A surface that mixes exposed hydrophobic side chains with strongly acidic loops asks a binder to cover nonpolar patches without stranding the carboxylates beside them. An antibody Fv faced this problem on the cyanophage baseplate Pam3 plug gp18 domain-containing protein from Paenibacillus. All structures and effects on binding were computed from a model's assessment of the interface, not measured.

Target: MEFIPIEKDSIPYQFDIALGVDIFTLEVNYNERFDFFTLDLMKDEQVLVQGVKLVYGVPVFTGIEDHRFPVPLIVPIDEAGRETAVNWGNFGETVFLAYGEGEGDEDE

Starting Fv: VH: QVQLQESGPGLVKPSQTLSLTCSFSGFSVSKRGYRLGWIRQPSGKGLEWLAYIDYKDETYYNPSLKSRLTISKDTSKNQVSLKITSVTAADTAVYFCARADLHYAKYWGQGTLVTVSS VL: DIQMTQSTSSLSASVGDRVTITCRASQRINYLLAWYQQKPGKAVKLLIYYANYLRSGVPSRFSGSGSGTDYTLTISSLQQEDFATYFCQQFFVLPPTFGQGTKLEIK

In silico complex, binder last:
């Protein structure tokens, strides 16, 4: 299991991430008016989805039935289990994006 | 191979301190994202979480038992220990050690029975 | 604390049956729910995490579903090794709490 460090002062920003055997690009965005974050997902410079809202504890691409999407889960979550939402005050401080290559299976 | 092994006293007298140790192998107890600790099951009853300790040695206790619990980690032995003070018959249970990957218990030991009896 | 309720404590079924076990949380838990299998004298096994994600090595006849407060574990074609007690557990907030368990027995 891995954790993505969040650079709030740099939002919006992009980064590459290995998810399974593929490399994807994620872009982090923030809505200042309503205090929420979104992810855009790209592969090979093609936009696969934009504006997916980060909801605490919900895998980001839940319910998307598309084989081009990553198999490993990306989940905004607090390691301590004390938070219940994703907001400016906690993102990158206590709430991080946990993602799937350490997620339950690779230690076997 | 990830392996967890409980070690406990079997029998403890009321009012004494119950001490349990879990030995872990196949991973480091210091790895980020792991929470190590204890879950118990009284005979014929449900599971009750007791405590976790994380890679920074931050401790998390069940609020209903917090005053009686102490969890600790020995990184050099790759072990986690639990103490429960002032035990009563209500503390008779099978005690499982567990590794949670963040918040769900991915690996469990086989459990060790502790009986509190005069 | 979030209470987890498994309304059925015991369930009888035959090999080959489709079995559904339910779990209800006292408040919304955002899919942060796990299912475990327990057999006497053996380590508890994690089956499902995040409500519907199957742990590697768990047979595909196991599946999870649900949202909000109501969650289910389904075994599509029951096998002899599946007779056990099944627990749900929320991991949304501390303390993590478990359902009382549902014992699946041979008919």
């Amino acid at each position: 299991m891995e954790f993505i460090p969040i650079e709030k002062d740099s939002i919006p920003y992009q980064f590459d991430i290995a998810l399974g055997v593929d490399i994807f690009t994620l872009e982090v965005n923030y809505n200042e008016r309503f205090d929420f974050f979104t992810l855009d997902l790209m592969k090979d410079e093609q936009v696969l989805v934009q504006g997916v809202k980060l909801v605490y504890g919900v895998p980001v691409f839940t319910g998307i039935e598309d084989h081009r999407f990553p198999v490993p889960l990306i989940v905004p979550i607090d390691e301590a289990g004390r938070e219940t939402a994703v907001n400016w005050g906690n993102f990158g401080e206590t709430v991080f994006l946990a993602y799937g290559e350490g997620e339950g299976d690779e230690d076997e | 191979q990830v392996q967890l092994q409980e070690s406990g006293p079997g029998l403890v007298k009321p009012s004494q301190t119950l001490s349990l140790t879990c030995s872990f192998s196949g991973f480091s107890v210091s790895k980020r994202g792991y929470r190590l600790g204890w879950i118990r099951q009284p005979s014929g009853k449900g599971l009750e979480w007791l405590a976790y300790i994380d890679y920074k040695d931050e401790t998390y206790y069940n609020p209903s038992l917090k005053s009686r619990l102490t969890i600790s980690k020995d990184t050099s032995k790759n072990q986690v220990s639990l103490k429960i003070t002032s035990v009563t018959a209500a503390d008779t249970a099978v005690y499982f050690c567990a590794r949670a990957d963040l918040h769900y218990a991915k690996y469990w030991g086989q459990g060790t029975l502790v009986t509190v009896s005069s | 604390d979030i209470q987890m309720t498994q309304s059925t404590s015991s369930l009888s079924a035959s090999v080959g049956d489709r079995v559904t076990i339910t779990c209800r949380a006292s408040q919304r838990i955002n899919y942060l729910l796990a299912w475990y299998q327990q057999k006497p004298g053996k380590a508890v096994k994690l089956l499902i995490y995040y409500a519907n994600y199957l742990r590697s090595g768990v047979p595909s006849r196991f599946s999870g579903s649900g949202s909000g407060t109501d969650y289910t574990l389904t075994i599509s074609s029951l096998q002899q090794e599946d007779f056990a007690t099944y627990f749900c557990q929320q991991f949304f907030v501390l303390p993590p709490t478990f359902g009382q368990g549902t014992k699946l027995e041979i008919k």

Binder residues are marked HC (heavy chain) or LC (light chain) and numbered sequentially along each; unmarked residues are the target's. Each variant was made from, and compared with, the best design so far, called the reference.

Variant 1 combined HC R32K, R35Y and H103N. All three original residues contacted E79, HC R32 through a salt bridge. Computed binding fell sharply. No reliable complex was modelled, but disturbing several partners of E79 was a plausible cause.

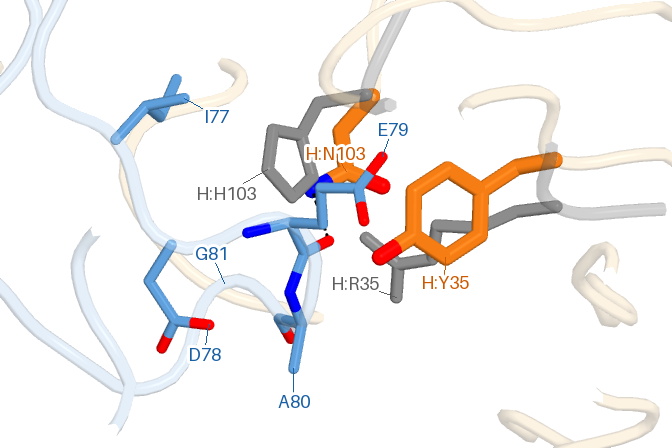
HC H103N and R35Y near E79 and A80, with old side chains gray, new ones orange and target residues blue. Throughout, dashed lines are the polar contacts of just the one model drawn; the text counts only contacts that most of the models share.

Variant 2 carried HC L102W, HC Y104K and LC F92D. The leucine had rested against M1, F3 and E79, and the phenylalanine against Y56 and T84; the tyrosine lacked a steady partner. The set was predicted to be very damaging. It gave no dependable structure, leaving the cause open.

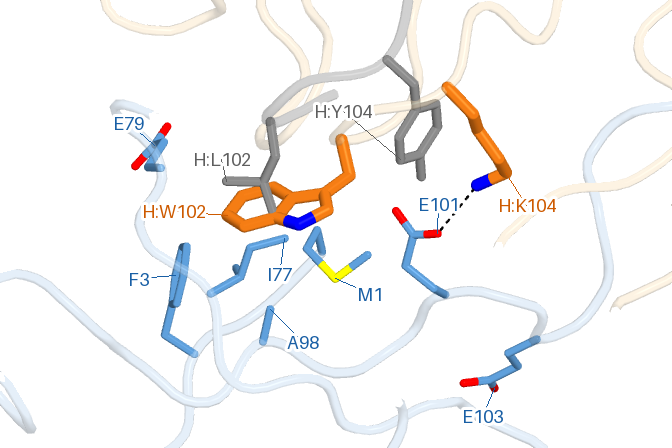
HC L102W and Y104K near M1, F3 and E79.

Variant 3, HC R35Q, replaced a CDR-H1 arginine that touched A80 and hydrogen-bonded to the E79 backbone. Computed binding went up, making this the reference. Glutamine kept that bond, while HC H103 shifted from I77 and D78 to the E79 and G81 backbones. The smaller side chain may have let CDR-H3 settle differently.

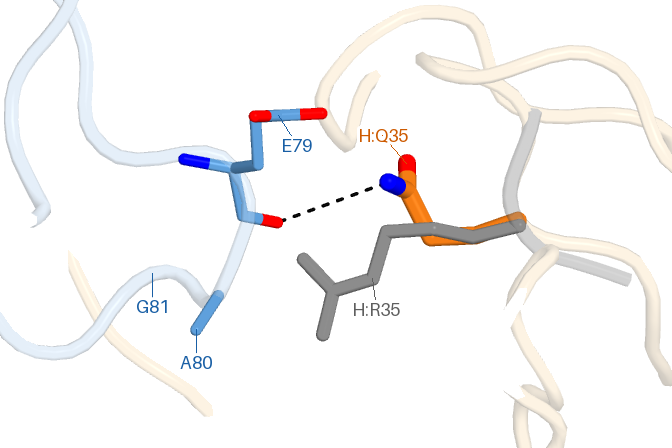
HC R35Q beside E79, A80 and G81.

In variant 4, HC Y34H, HC Q35K, LC Y31F and LC F92N altered partners of D105, E79, V58 and the Y56/T84 patch, respectively. They were expected to hurt greatly. Without a trustworthy pose, no mutation could be singled out.

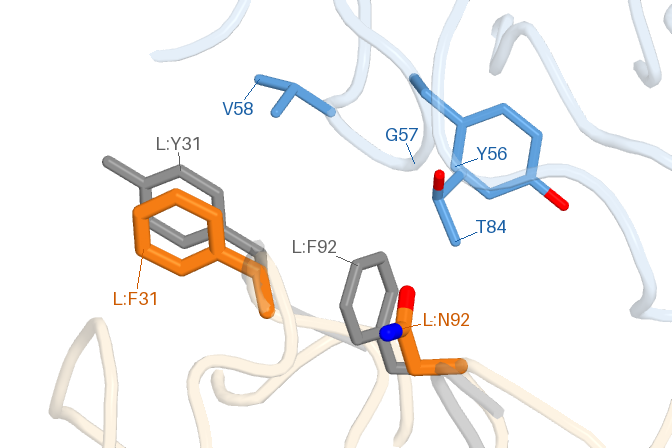
LC F92N and Y31F near Y56, V58 and T84.

Variant 5 joined HC R99K, at a salt bridge to D105, with LC F92T, V93L and L94F in CDR-L3, which covered Y56 and T84 and grazed G81. Computed binding went down. Lysine paired with E106 instead, threonine only brushed Y56, and HC R32 left F3 and E79. Either loss of packing could have contributed.

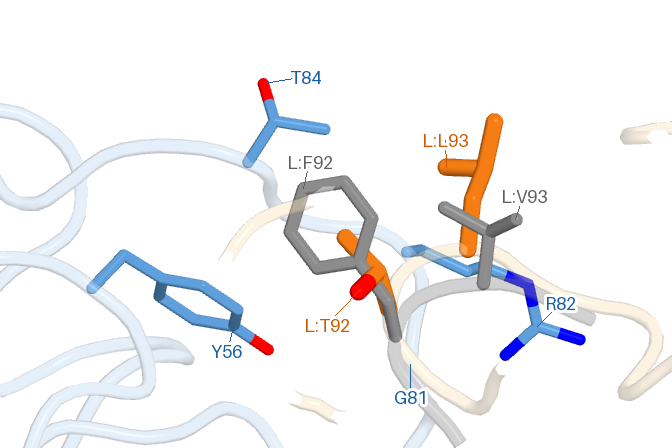
LC F92T and V93L near Y56, G81 and T84.

Variant 6, HC K106R, exchanged a CDR-H3 lysine that paired with E106 and bonded to the E101 backbone. It was predicted to be helpful and was kept. Arginine made only glancing contacts, so the local chemistry did not explain the gain, although LC Y31 newly engaged G57, P59 and T62.

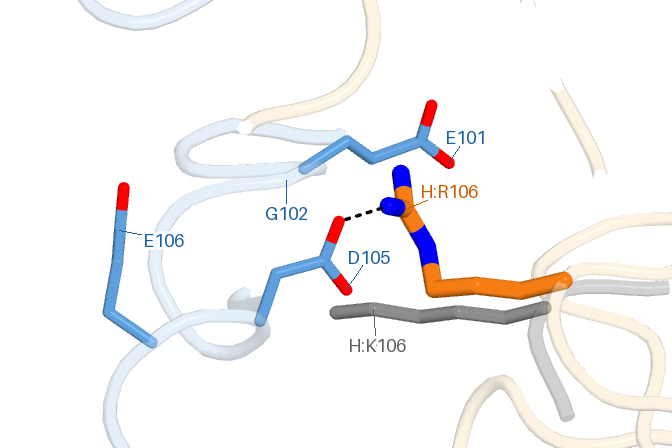
HC K106R near E101, D105 and E106.

Variant 7, HC Y60L, removed a CDR-H2 ring lying against A80. This was expected to hurt. Leucine scarcely reached A80, suggesting that a ring covered it better.

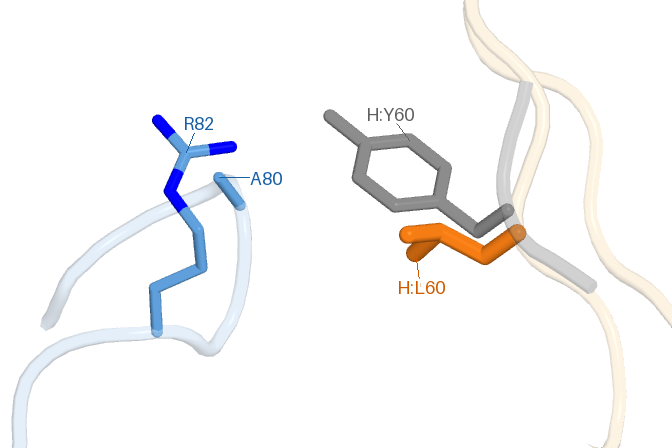
HC Y60L beside A80 and R82.

Variant 8 comprised HC L102Y, HC Y107H, LC Y50D and LC F92S. HC Y107 had only grazed D105, whereas the others covered nonpolar residues including F3, Y56, L73 and V75. Computed binding dropped steeply, and no reliable pose emerged. Lost hydrophobic packing was one possible reason.

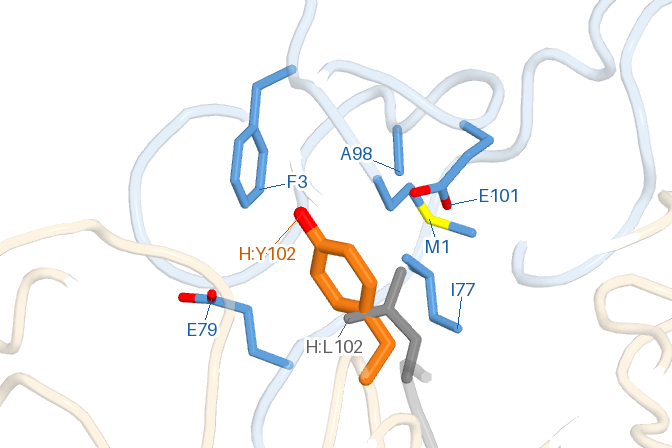
HC L102Y among M1, F3, I77 and E79.

Variant 9 introduced HC Y60F over A80, HC H103M at the E79 and G81 backbones, and LC Y31F against G57, V58, P59 and T62. Together they were predicted to be very harmful. Both phenylalanines retained some packing, but the hydrogen bonds from these positions to E79, G81 and G57 vanished. Methionine's lack of a side-chain donor probably contributed.

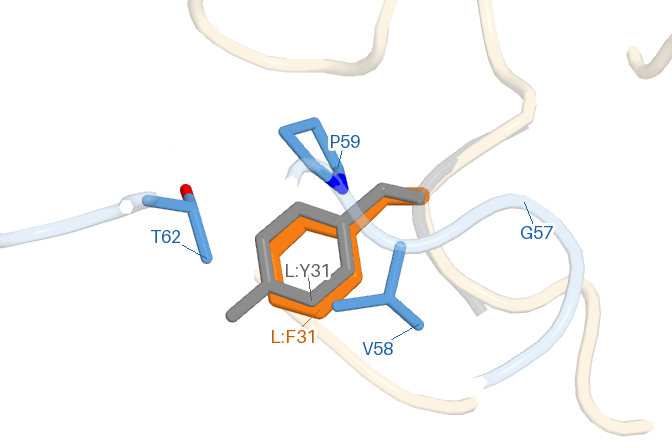
LC Y31F beside G57, V58, P59 and T62.

Variant 10 combined HC Y34M, LC Y50R and LC V93S. The first tyrosine had touched M1, the second P59, L73, V75 and E101, and the valine little. A large fall in computed binding followed. Arginine paired with E101 but left P59 and L73, and HC R32 lost E79, so the new salt bridge apparently could not compensate.

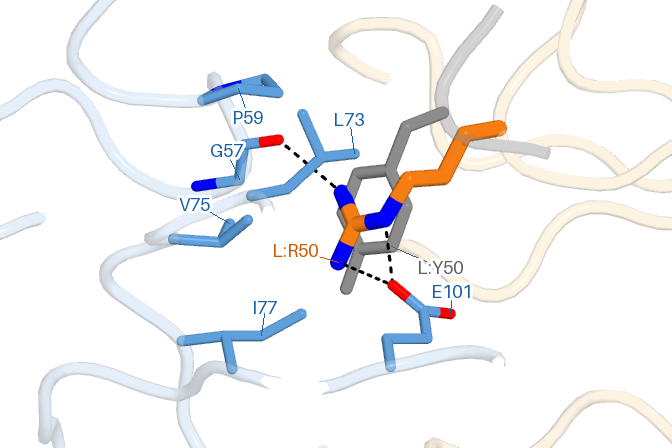
LC Y50R near L73, V75 and E101.

Variant 11, HC R32L, changed only the CDR-H1 arginine that lay on F3 and paired with E79. It was predicted to be severely damaging. Leucine kept F3 but lost E79, implicating the salt bridge.

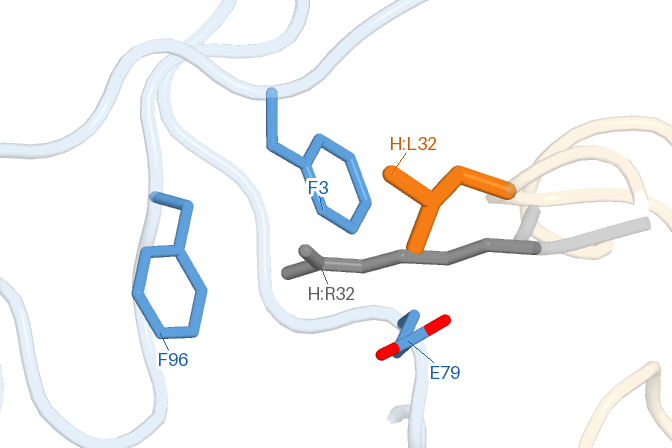
HC R32L near F3, E79 and F96.

Variant 12, HC R32Y, replaced the same partner of F3 and E79. Computed binding again went far down. Tyrosine touched both, plus M1, E2 and A98, so broader packing seemed no substitute for the charge.

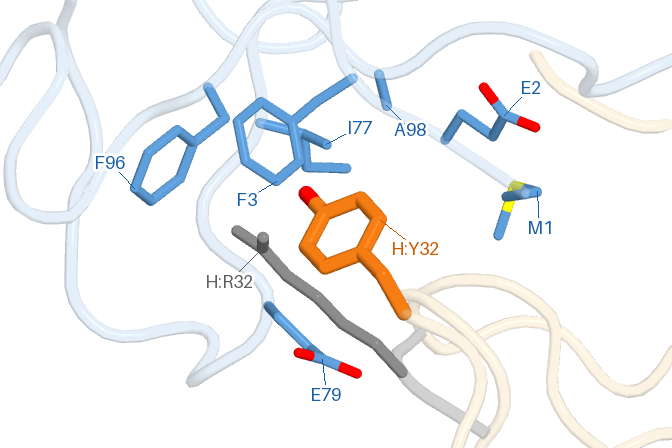
HC R32Y among M1, E2, F3, E79 and A98.

In variant 13, HC Y34R replaced a contact with M1, LC Y53R a contact with P59 and L73, and LC P96V a residue with no steady partner. Predicted to be advantageous, the set became the reference. HC R34 paired with D105 and E108, while LC R53 stayed on L73 and bonded to the V71 backbone. Added positive charge may have suited the acidic surface, though no mutation was tested alone.

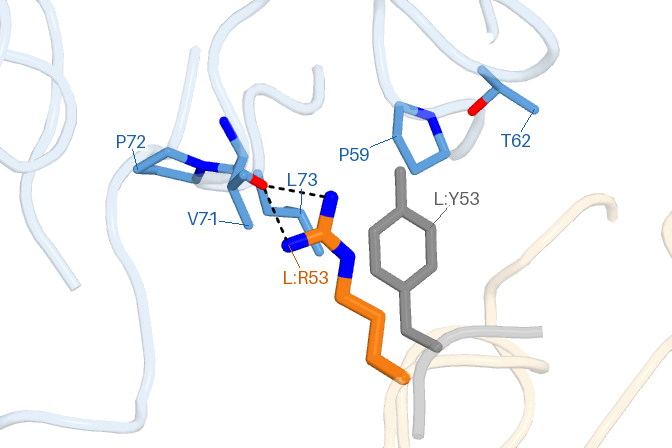
LC Y53R near P59, V71 and L73.

Variant 14, HC R106G, removed a side chain that by then formed a salt bridge with E106. Computed binding was essentially unchanged, and the reference stayed. Glycine made no steady contact, but HC R34 switched from D105 to E106, perhaps compensating.

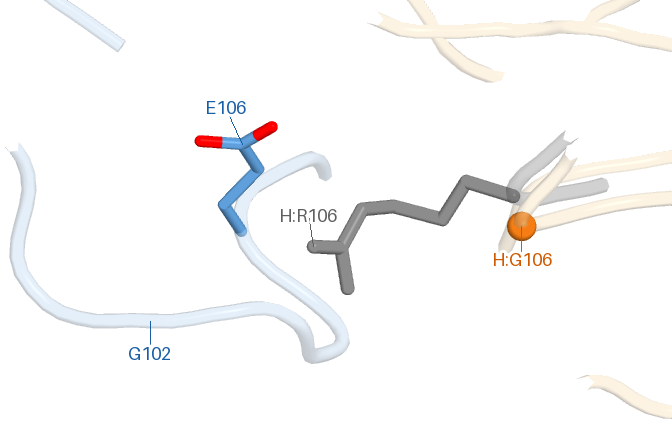
HC R106G near G102 and E106.

Variant 15 carried HC V29S, R34Y, H103K and R106G. The valine had lacked a steady partner, the histidine had contacted E79, and the arginines had paired with the acidic tail. Computed binding rose, and all four were carried forward. Lysine hydrogen-bonded to Y56 and the D78 backbone while lying along I77 and G81. The other new residues made little or no contact, so lysine's reach was a likely, though unisolated, contributor.

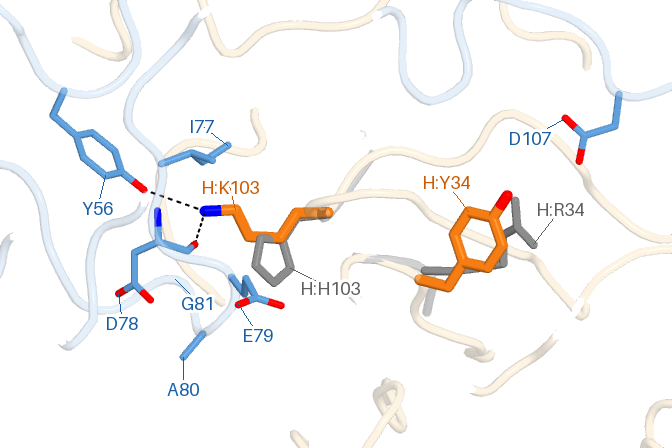
HC H103K and R34Y with Y56, I77, D78 and D107.

Variant 16, HC D101N, neutralized a CDR-H3 aspartate that touched G102 and hydrogen-bonded to M1 and E103. It was expected to hurt badly. Asparagine, despite its similar shape, only skimmed these residues. The carboxylate may have been needed near the target's amino terminus.

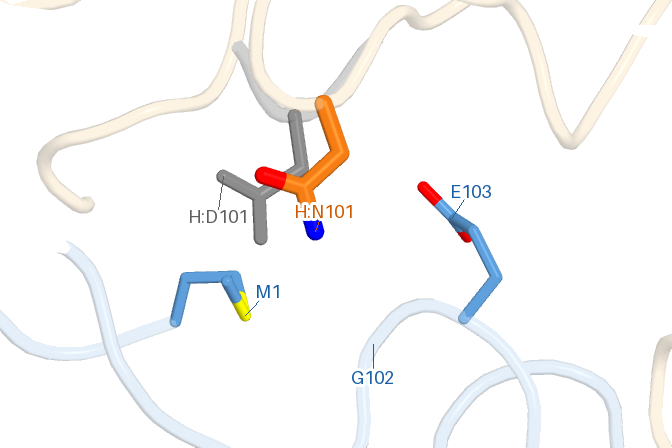
HC D101N beside M1, G102 and E103.

Variant 17 combined HC R32V, Y60W, D101I and K103Q, whose original partners included E79, A80, M1 and Y56, respectively. The combination was predicted to be highly damaging. Packing on F3, A80 and M1 survived, and glutamine bonded to the E79 backbone. However, the E79 salt bridge and hydrogen bonds to M1, Y56 and D78 were lost, which probably accounted for much of the decline.

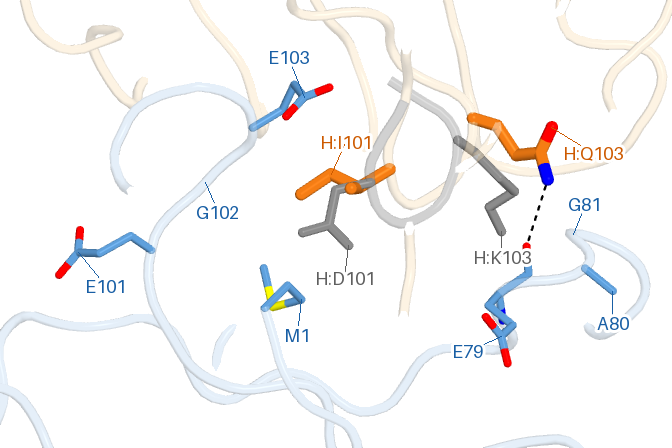
HC D101I and K103Q near M1, E79 and E103.

Variant 18, HC G106L, added a side chain where glycine had grazed E103. Computed binding went down sharply. Leucine hardly met G104, and the salt bridge from HC R99 to E103 disappeared. Because lysine and arginine had been accommodated earlier, a nonpolar group beside the acidic tail seemed a likelier problem than size alone.

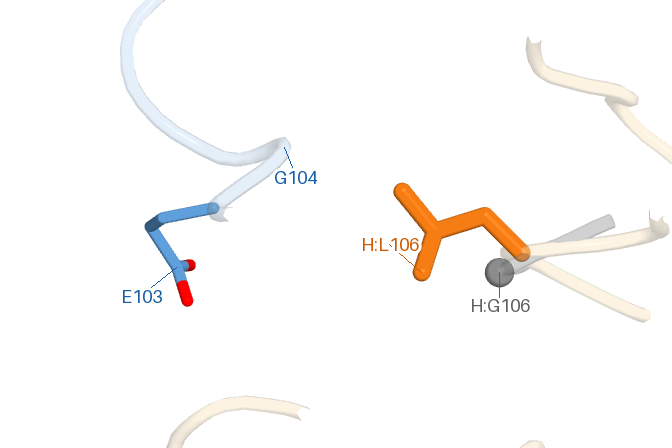
HC G106L near E103 and G104.

Variant 15 was the best overall, with computed binding far above that of the start. It differed from the start by HC V29S, R35Q, H103K and K106G, and by LC Y53R and P96V.

Its sequence: VH: QVQLQESGPGLVKPSQTLSLTCSFSGFSSSKRGYQLGWIRQPSGKGLEWLAYIDYKDETYYNPSLKSRLTISKDTSKNQVSLKITSVTAADTAVYFCARADLKYAGYWGQGTLVTVSS VL: DIQMTQSTSSLSASVGDRVTITCRASQRINYLLAWYQQKPGKAVKLLIYYANRLRSGVPSRFSGSGSGTDYTLTISSLQQEDFATYFCQQFFVLPVTFGQGTKLEIK

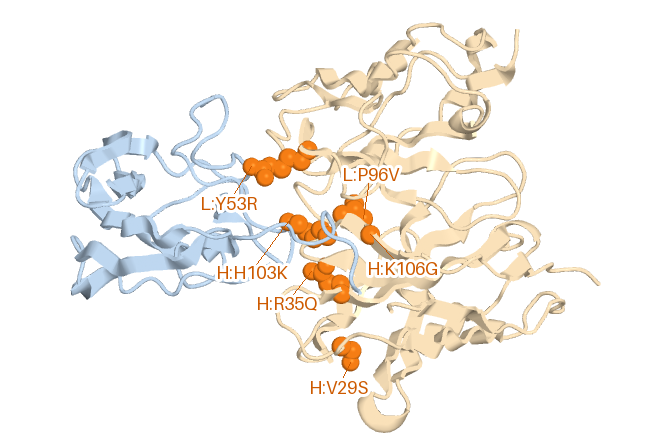
The whole final complex, with the target pale blue, the binder pale orange and side chains differing from the start as orange spheres.

Overall, the predictions favored a hydrophobic footprint with precisely placed charges. HC L102 covered M1, F3 and I77, HC Y60 covered A80, LC L32 and LC F92 met Y56, and LC Y49 and LC Y50 lay on L73. Single mutations most clearly supported arginine at HC 32 opposite E79, aspartate at HC 101 beside M1, glutamine over arginine at HC 35, and tyrosine over leucine at HC 60. Lysine at HC 103, reaching Y56 and D78, and arginine at LC 53, meeting V71 and E101, were favored only within combinations. The predictions argued against neutralizing HC 32 or HC 101, placing leucine at HC 106 and, less certainly, trading the rings at LC 50 and LC 92 for polar side chains.